# Mutating a minibinder against a Peptidase M15A C-terminal domain-containing protein

Target sequence: MVISEHLTLAELIRSESAKRNGIANMPPPEHIANLKLLAEHIFEPIRANFRCPIIISSGYRSKELNAVIGGSNTSQHSLGQAIDIDMDSTTYDVTNADVFNFIKDKLPFDQLIWEFGNILNPFWVHVSYSDRHRRQILKATKINGSTQYKTY

Starting binder: QKRPMDEEDAKALFKYIAKKNGSDTVTLAQLLENLPSLAAKHGYSEIDAEFLIKFMLRKSDDHDSDFVWNAKITEAQFLKQFREFRRYRRR

Co-folded model of the target and the binder:
């Protein structure tokens, strides 16, 4: 299934944890609709700006999959409203920080997170799109084995 | 600019964290939490050491998993991952 010009459902649902645990990780029609809006307002503008493939490290996570991997029970990944982007495995001259700053400055995100890393580059970027339009910008760190979020 | 971690730095990092927690294992979360102070103390690049942690995290495919961040890692497992990381050429 095609979600947008440069994005397929297969890319969004891909998970080795789902395979290991026998989880289908299939979004219902309402979550597919959310993924299409996320792709239109967030993914495709990023792709157009940087003119290279944009690598999704985590996409849709059904409630079952999300629970298995220890994700938050309120995760927007489970609503088809969020993706994690990680450019570090590529040879393209585009960093996760570049992607983060473009989203922050130009796109209509709901939540945007600088995930771990250092002051120069996050390990990956979390971005969501929804009717809430909070424009919430956070930084994640590890403290005593748990993730802590601060305002960016 | 500070130097990359070598294998002796990796051993020292592991031993410090394992001892601090009263254990013979470490977790990726513990490594990340202690990295700034140990890099400064031993004079290696914090950025290089963070790439090691990310390299180890990626091997699970679900990089934001609480289970991956808190899985117990032995010294032998850690050093094996460190040597693979150095061959990967990625800092």
């Amino acid at each position: 299934m095609v979600i947008s010009e440069h994005l397929t459902l297969a890319e969004l649902i891909r998970s080795e944890s789902a395979k290991r645990n026998g989880i289908a990780n299939m979004p219902p029609p309402e979550h597919i609709a959310n993924l299409k809006l996320l792709a239109e307002h967030i993914f495709e503008p990023i792709r157009a700006n940087f003119r290279c493939p944009i690598i999704i490290s985590s996409g849709y996570r059904s409630k079952e999959l999300n629970a298995v991997i220890g994700g938050s029970n309120t995760s927007q990944h489970s609503l088809g409203q969020a993706i994690d982007i990680d450019m570090d495995s590529t040879t393209y001259d585009v960093t996760n920080a570049d992607v983060f700053n473009f989203i922050k400055d130009k796109l209509p995100f709901d939540q945007l997170i600088w995930e771990f890393g250092n002051i120069l580059n996050p390990f990956w970027v979390h971005v969501s799109y929804s009717d809430r339009h909070r424009r919430q910008i956070l930084k994640a760190t590890k403290i005593n084995g748990s993730t802590q979020y601060k305002t960016y | 600019q500070k130097r990359p971690m070598d294998e002796e730095d990796a051993k020292a990092l592991f031993k410090y964290i394992a001892k601090k927690n009263g254990s013979d294992t470490v977790t990726l979360a513990q490594l990340l939490e202690n990295l700034p102070s140990l890099a400064a103390k031993h004079g290696y690049s914090e950025i290089d050491a963070e790439f090691l942690i990310k390299f180890m995290l990626r091997k699970s495919d679900d990089h934001d998993s609480d289970f991956v961040w808190n899985a117990k890692i032995t010294e032998a497992q850690f050093l094996k991952q460190f040597r693979e990381f150095r061959r990967y050429r990625r800092r």

All structures and binding effects here are model predictions, so experiments might show something different.

## Binder helices 2 and 3

Problem: The reference, our best design so far, is initially the starting binder. Do E to L at position 50, K to Q at 54, R to Y at 58 and D to Q at 64 tighten or loosen binding?

Solution: Predicted binding is far looser. Binder K54 had salt bridges to target D86 and D88, and binder D64 to target R61; the glutamines offer only hydrogen bonds. L50 also loses a hydrogen bond to target N118. Losing complementary charges plausibly hurts.

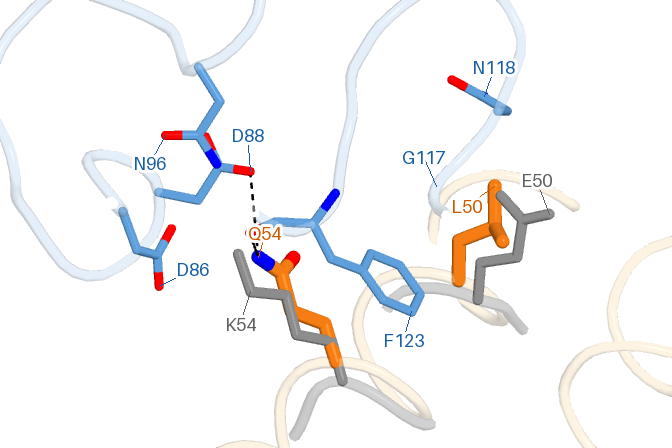
Positions 54 (K to Q) and 50 (E to L) near target D86, D88 and N118, with old side chains gray, new ones orange and target residues blue. Throughout, dashed lines are the polar contacts of just the one model drawn; the discussion ignores those that don't recur across predictions.

Problem: Do E to F at position 33 and D to P at 61 improve binding?

Solution: No, predicted binding declines sharply. Binder E33 lay against target K142, I143 and N144, hydrogen bonding to the backbone of N144 and G145. Phenylalanine cannot make those bonds and finds no lasting contact. P61 still touches target E16, though proline may strain the loop.

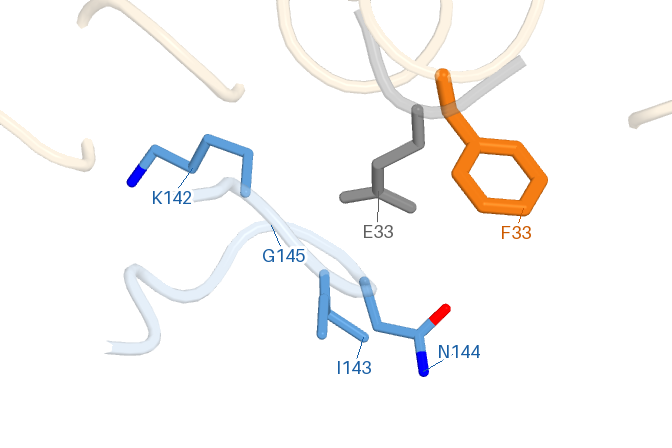
E to F at position 33, beside target K142 to G145.

Problem: With E to Y at position 50 and F to I at 67, does the binder hold on differently?

Solution: Not really, the model says. Y50 spreads over target G117, N118 and F123 and hydrogen bonds to N121 and the P122 backbone, while I67 loses the old packing against target I69. Gain and loss may cancel.

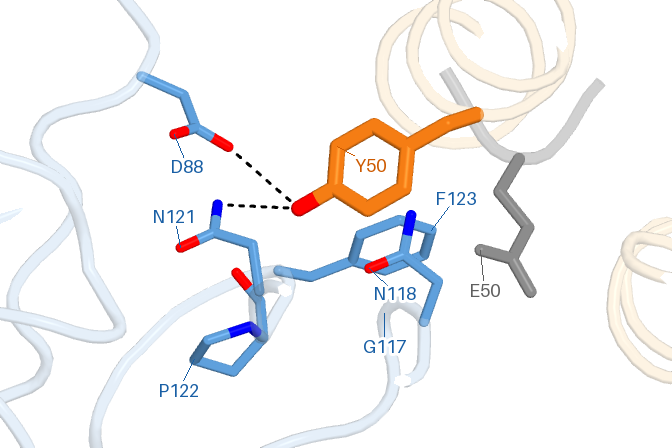
E to Y at position 50, near target N118, N121 and F123.

Problem: Is binding tighter or looser if we repeat those two mutations and add E to I at position 33 and W to E at 69?

Solution: Far looser in the prediction, which yields no reliable pose. The previous trial points to the added pair, which removes E33's hydrogen bonds and the ring that binder W69 rested against target F116 and K142.

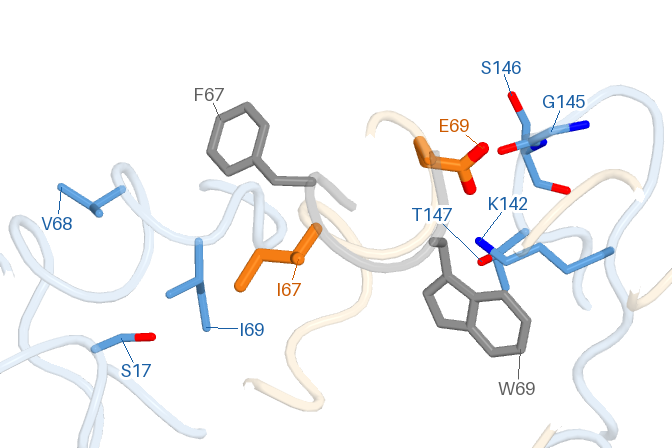
W to E at position 69 and F to I at 67, overlaid on the reference's pose near target I69 and K142.

Problem: Do L to F at position 32, E to S at 33, I to V at 47 and H to L at 63 improve binding?

Solution: No, computed binding declines. F32 adds contact with target F123, but little S33 replaces glutamate's reach with a hydrogen bond to the target K142 backbone. L63 gives up histidine's contacts with target S57, D84 and W124. Either loss could matter.

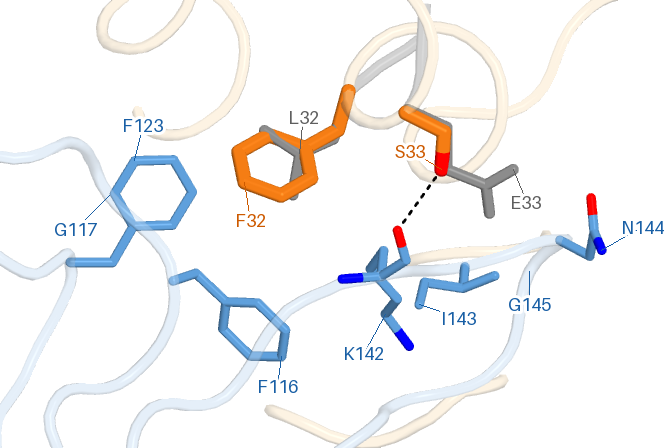
L to F at position 32 and E to S at 33, near target F116, F123 and K142.

## The binder's loop and helix 4

Problem: Do H to D at position 63 and S to G at 65 change the binder's hold?

Solution: Yes, it is predicted to hold on better, and becomes the reference. D63 keeps contact with target W124 but sits near like-charged D84, hardly an obvious gain. However, binder D66 and F67 now form backbone hydrogen bonds with target G70 and I69. Flexible glycine may let the backbones meet, though neither mutation is tested alone.

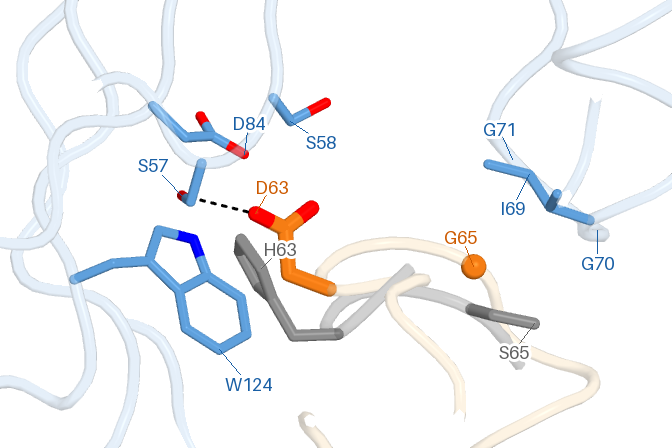
H to D at position 63 and S to G at 65, near target I69, G70, D84 and W124.

Problem: Do I to V at position 53 and F to A at 67 tighten or loosen binding?

Solution: Modelled binding is looser. Binder F67 covered target V68, I69 and G70; alanine keeps the backbone bond but packs against I69 alone, probably burying less surface. Position 53 only grazes target F123 either way.

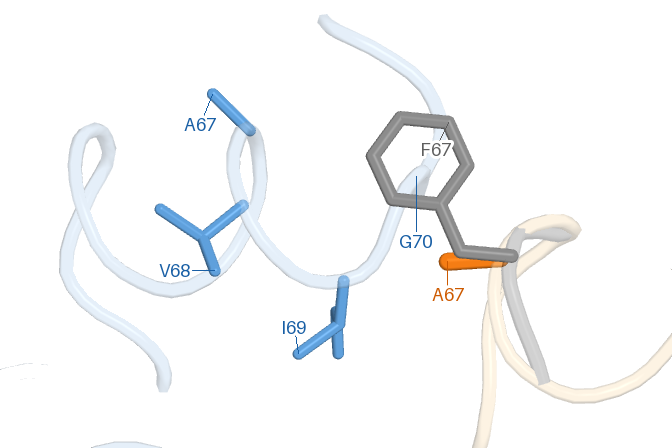
F to A at position 67, beside target V68, I69 and G70.

Problem: Do D to E at position 66 and Y to D at 88 improve binding?

Solution: No, predicted binding is on a par. The longer E66 reaches target K142 for a salt bridge and T147 for a hydrogen bond, but loses the backbone bond to G70, perhaps an even trade. Binder position 88 makes no lasting contact.

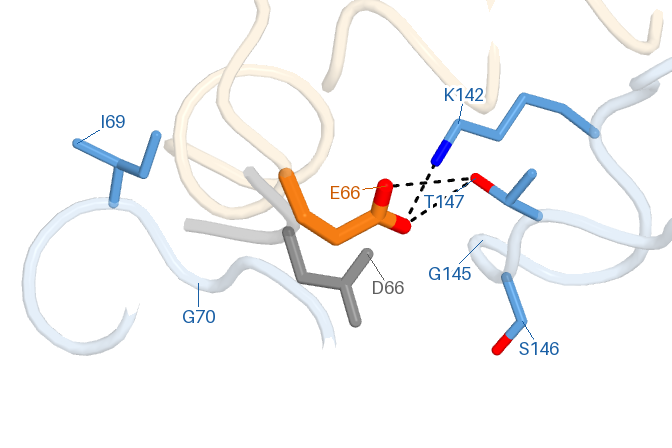
D to E at position 66, near target G70, K142 and T147.

## Around the target's F116, F123 and K142

Problem: Do L to A at position 32 and E to Y at 50 change the hold?

Solution: Yes, the modelled binder loses much of its grip. Binder L32 nestled against target F116, F123 and K142, which alanine cannot reach. Y50 still packs against target G117, N118 and F123 and was tolerated earlier, making the lost leucine the likelier cause.

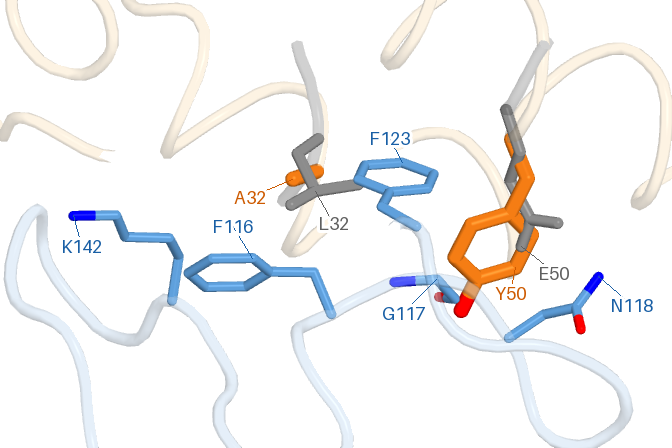
E to Y at position 50 and L to A at 32, near target F116, F123 and K142.

Problem: Do A to W at position 29, E to T at 33, S to Q at 60 and G to D at 65 tighten or loosen binding?

Solution: Computed binding is far looser. W29 adds contact with target N144 and D65 pairs with target R20, but T33 loses glutamate's hydrogen bonds. Binder D62 loses its own salt bridge to R20, and D66 its bond to target G70. The blame may be shared.

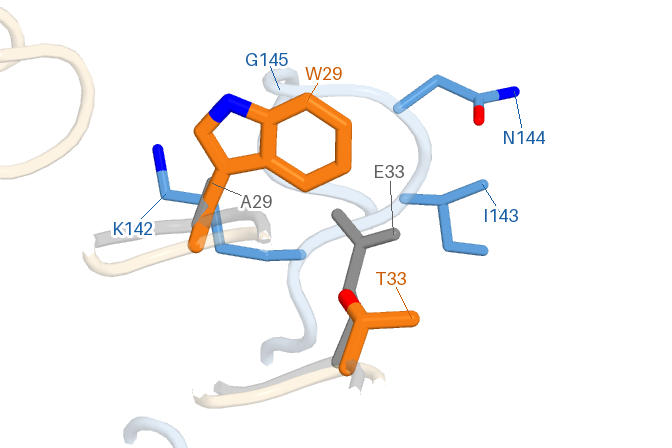
A to W at position 29 and E to T at 33, beside target K142 to G145.

## Across the binding face and beyond

Problem: Do R to K at position 58, D to E at 63, D to N at 64 and G to K at 65 improve binding?

Solution: No, predicted binding declines. Salt bridges from binder R58 to target D86 and binder D64 to target R61 disappear, and E63 leaves target W124. Even similar side chains may miss partners when length or charge changes.

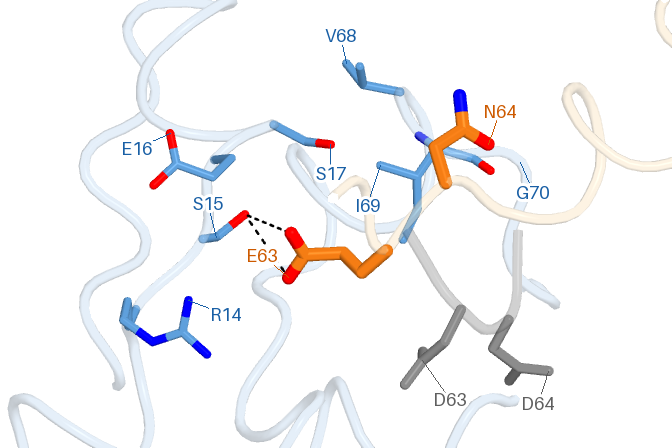
D to E at position 63 and D to N at 64, near target S15, E16, S17 and I69.

Problem: Do Y to A at position 16, A to S at 29, E to Y at 50 and D to E at 66 change the hold?

Solution: Yes, the predicted hold improves, and all four enter the reference. Y50 trades a hydrogen bond to target N118 for broader packing, and E66 again reaches target K142 and T147. S29 keeps alanine's contacts, while position 16 has no steady partner. Y50 and E66 each appeared in level trials, so no single mutation earns the credit.

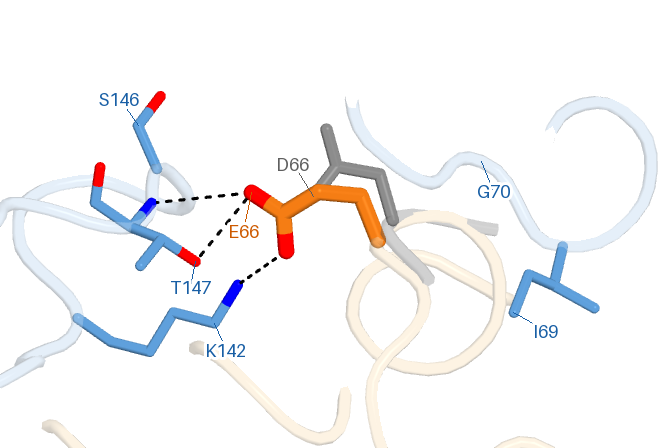
D to E at position 66, near target I69, K142 and T147.

Problem: Do Q to L at position 81 and R to A at 90 tighten or loosen binding?

Solution: Predicted binding is tighter, so both join the reference. Neither of these binder helix 5 positions steadily touches the target, before or after, so contacts do not explain the gain.

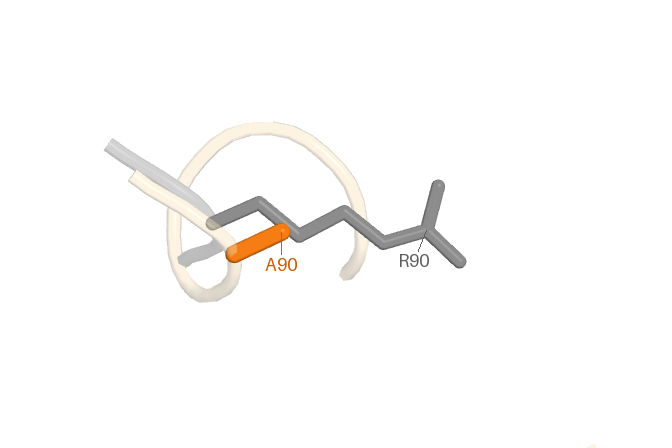
R to A at position 90, with no target residue close enough to draw.

Problem: Do E to Q at position 33 and E to I at 66 improve binding?

Solution: No, modelled binding declines. Q33 hydrogen bonds to the target K142 backbone instead of N144 and G145. I66 keeps its backbone bond but loses the links to target K142 and T147. Removing two negative charges near that lysine plausibly costs affinity.

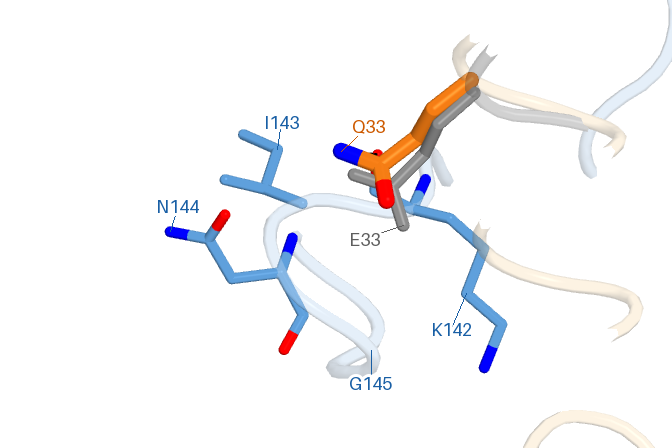
E to Q at position 33, beside target K142 to G145.

Problem: Do L to S at position 32 and S to W at 60 change the hold?

Solution: Yes, the predicted hold weakens. Small, polar S32 abandons target F116 and F123, echoing the alanine trial. W60, like the serine before it, merely brushes target R20.

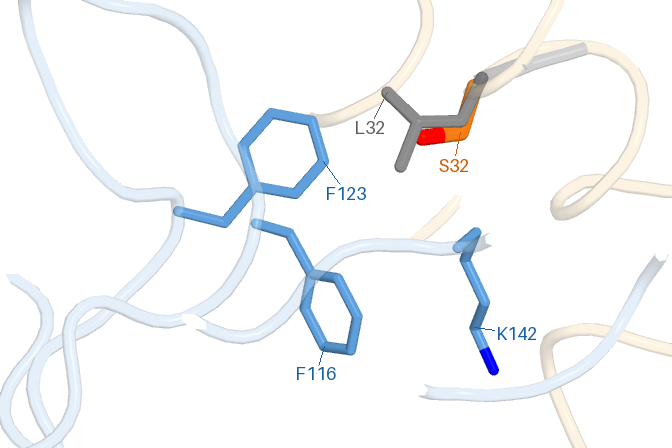
L to S at position 32, near target F116, F123 and K142.

## What this target wants

The best design comes from the trial at positions 81 and 90, and is predicted to bind far better than the start.

Final binder: QKRPMDEEDAKALFKAIAKKNGSDTVTLSQLLENLPSLAAKHGYSEIDAYFLIKFMLRKSDDDDGEFVWNAKITEAQFLKLFREFRRYRAR

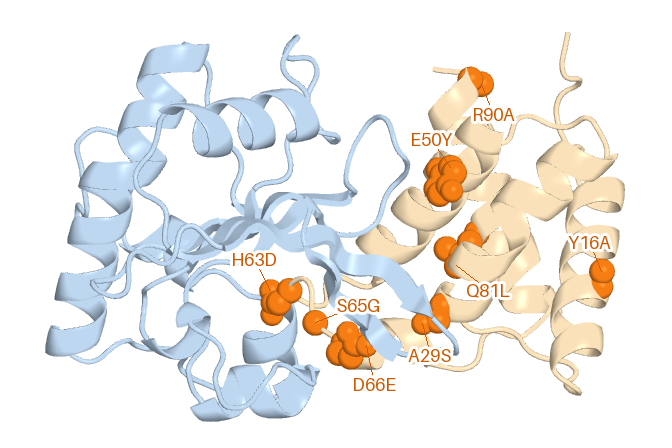
The final complex, with the target pale blue, the binder pale orange and side chains that differ from the start as orange spheres.

The predictions favor hydrophobic cover for the target's aromatic residues: binder L32 and W69 against F116 and F123, Y50 against F123, and L57 against W124. Binder F67 covers target V68 to G70.

They also favor matched charges, with binder K54 and R58 facing target D86 and D88, D62 facing R20, and E66 facing K142. Binder E33 bonds to the backbone of target N144 and G145, and every variant replacing it scores lower, though always alongside other mutations. In the binder's loop, D63 with G65 is preferred, accompanied by backbone pairing with target I69.

Judging by these mostly combined mutations, avoid shrinking binder L32 or F67, replacing E33, or stripping the charge from K54 or D64.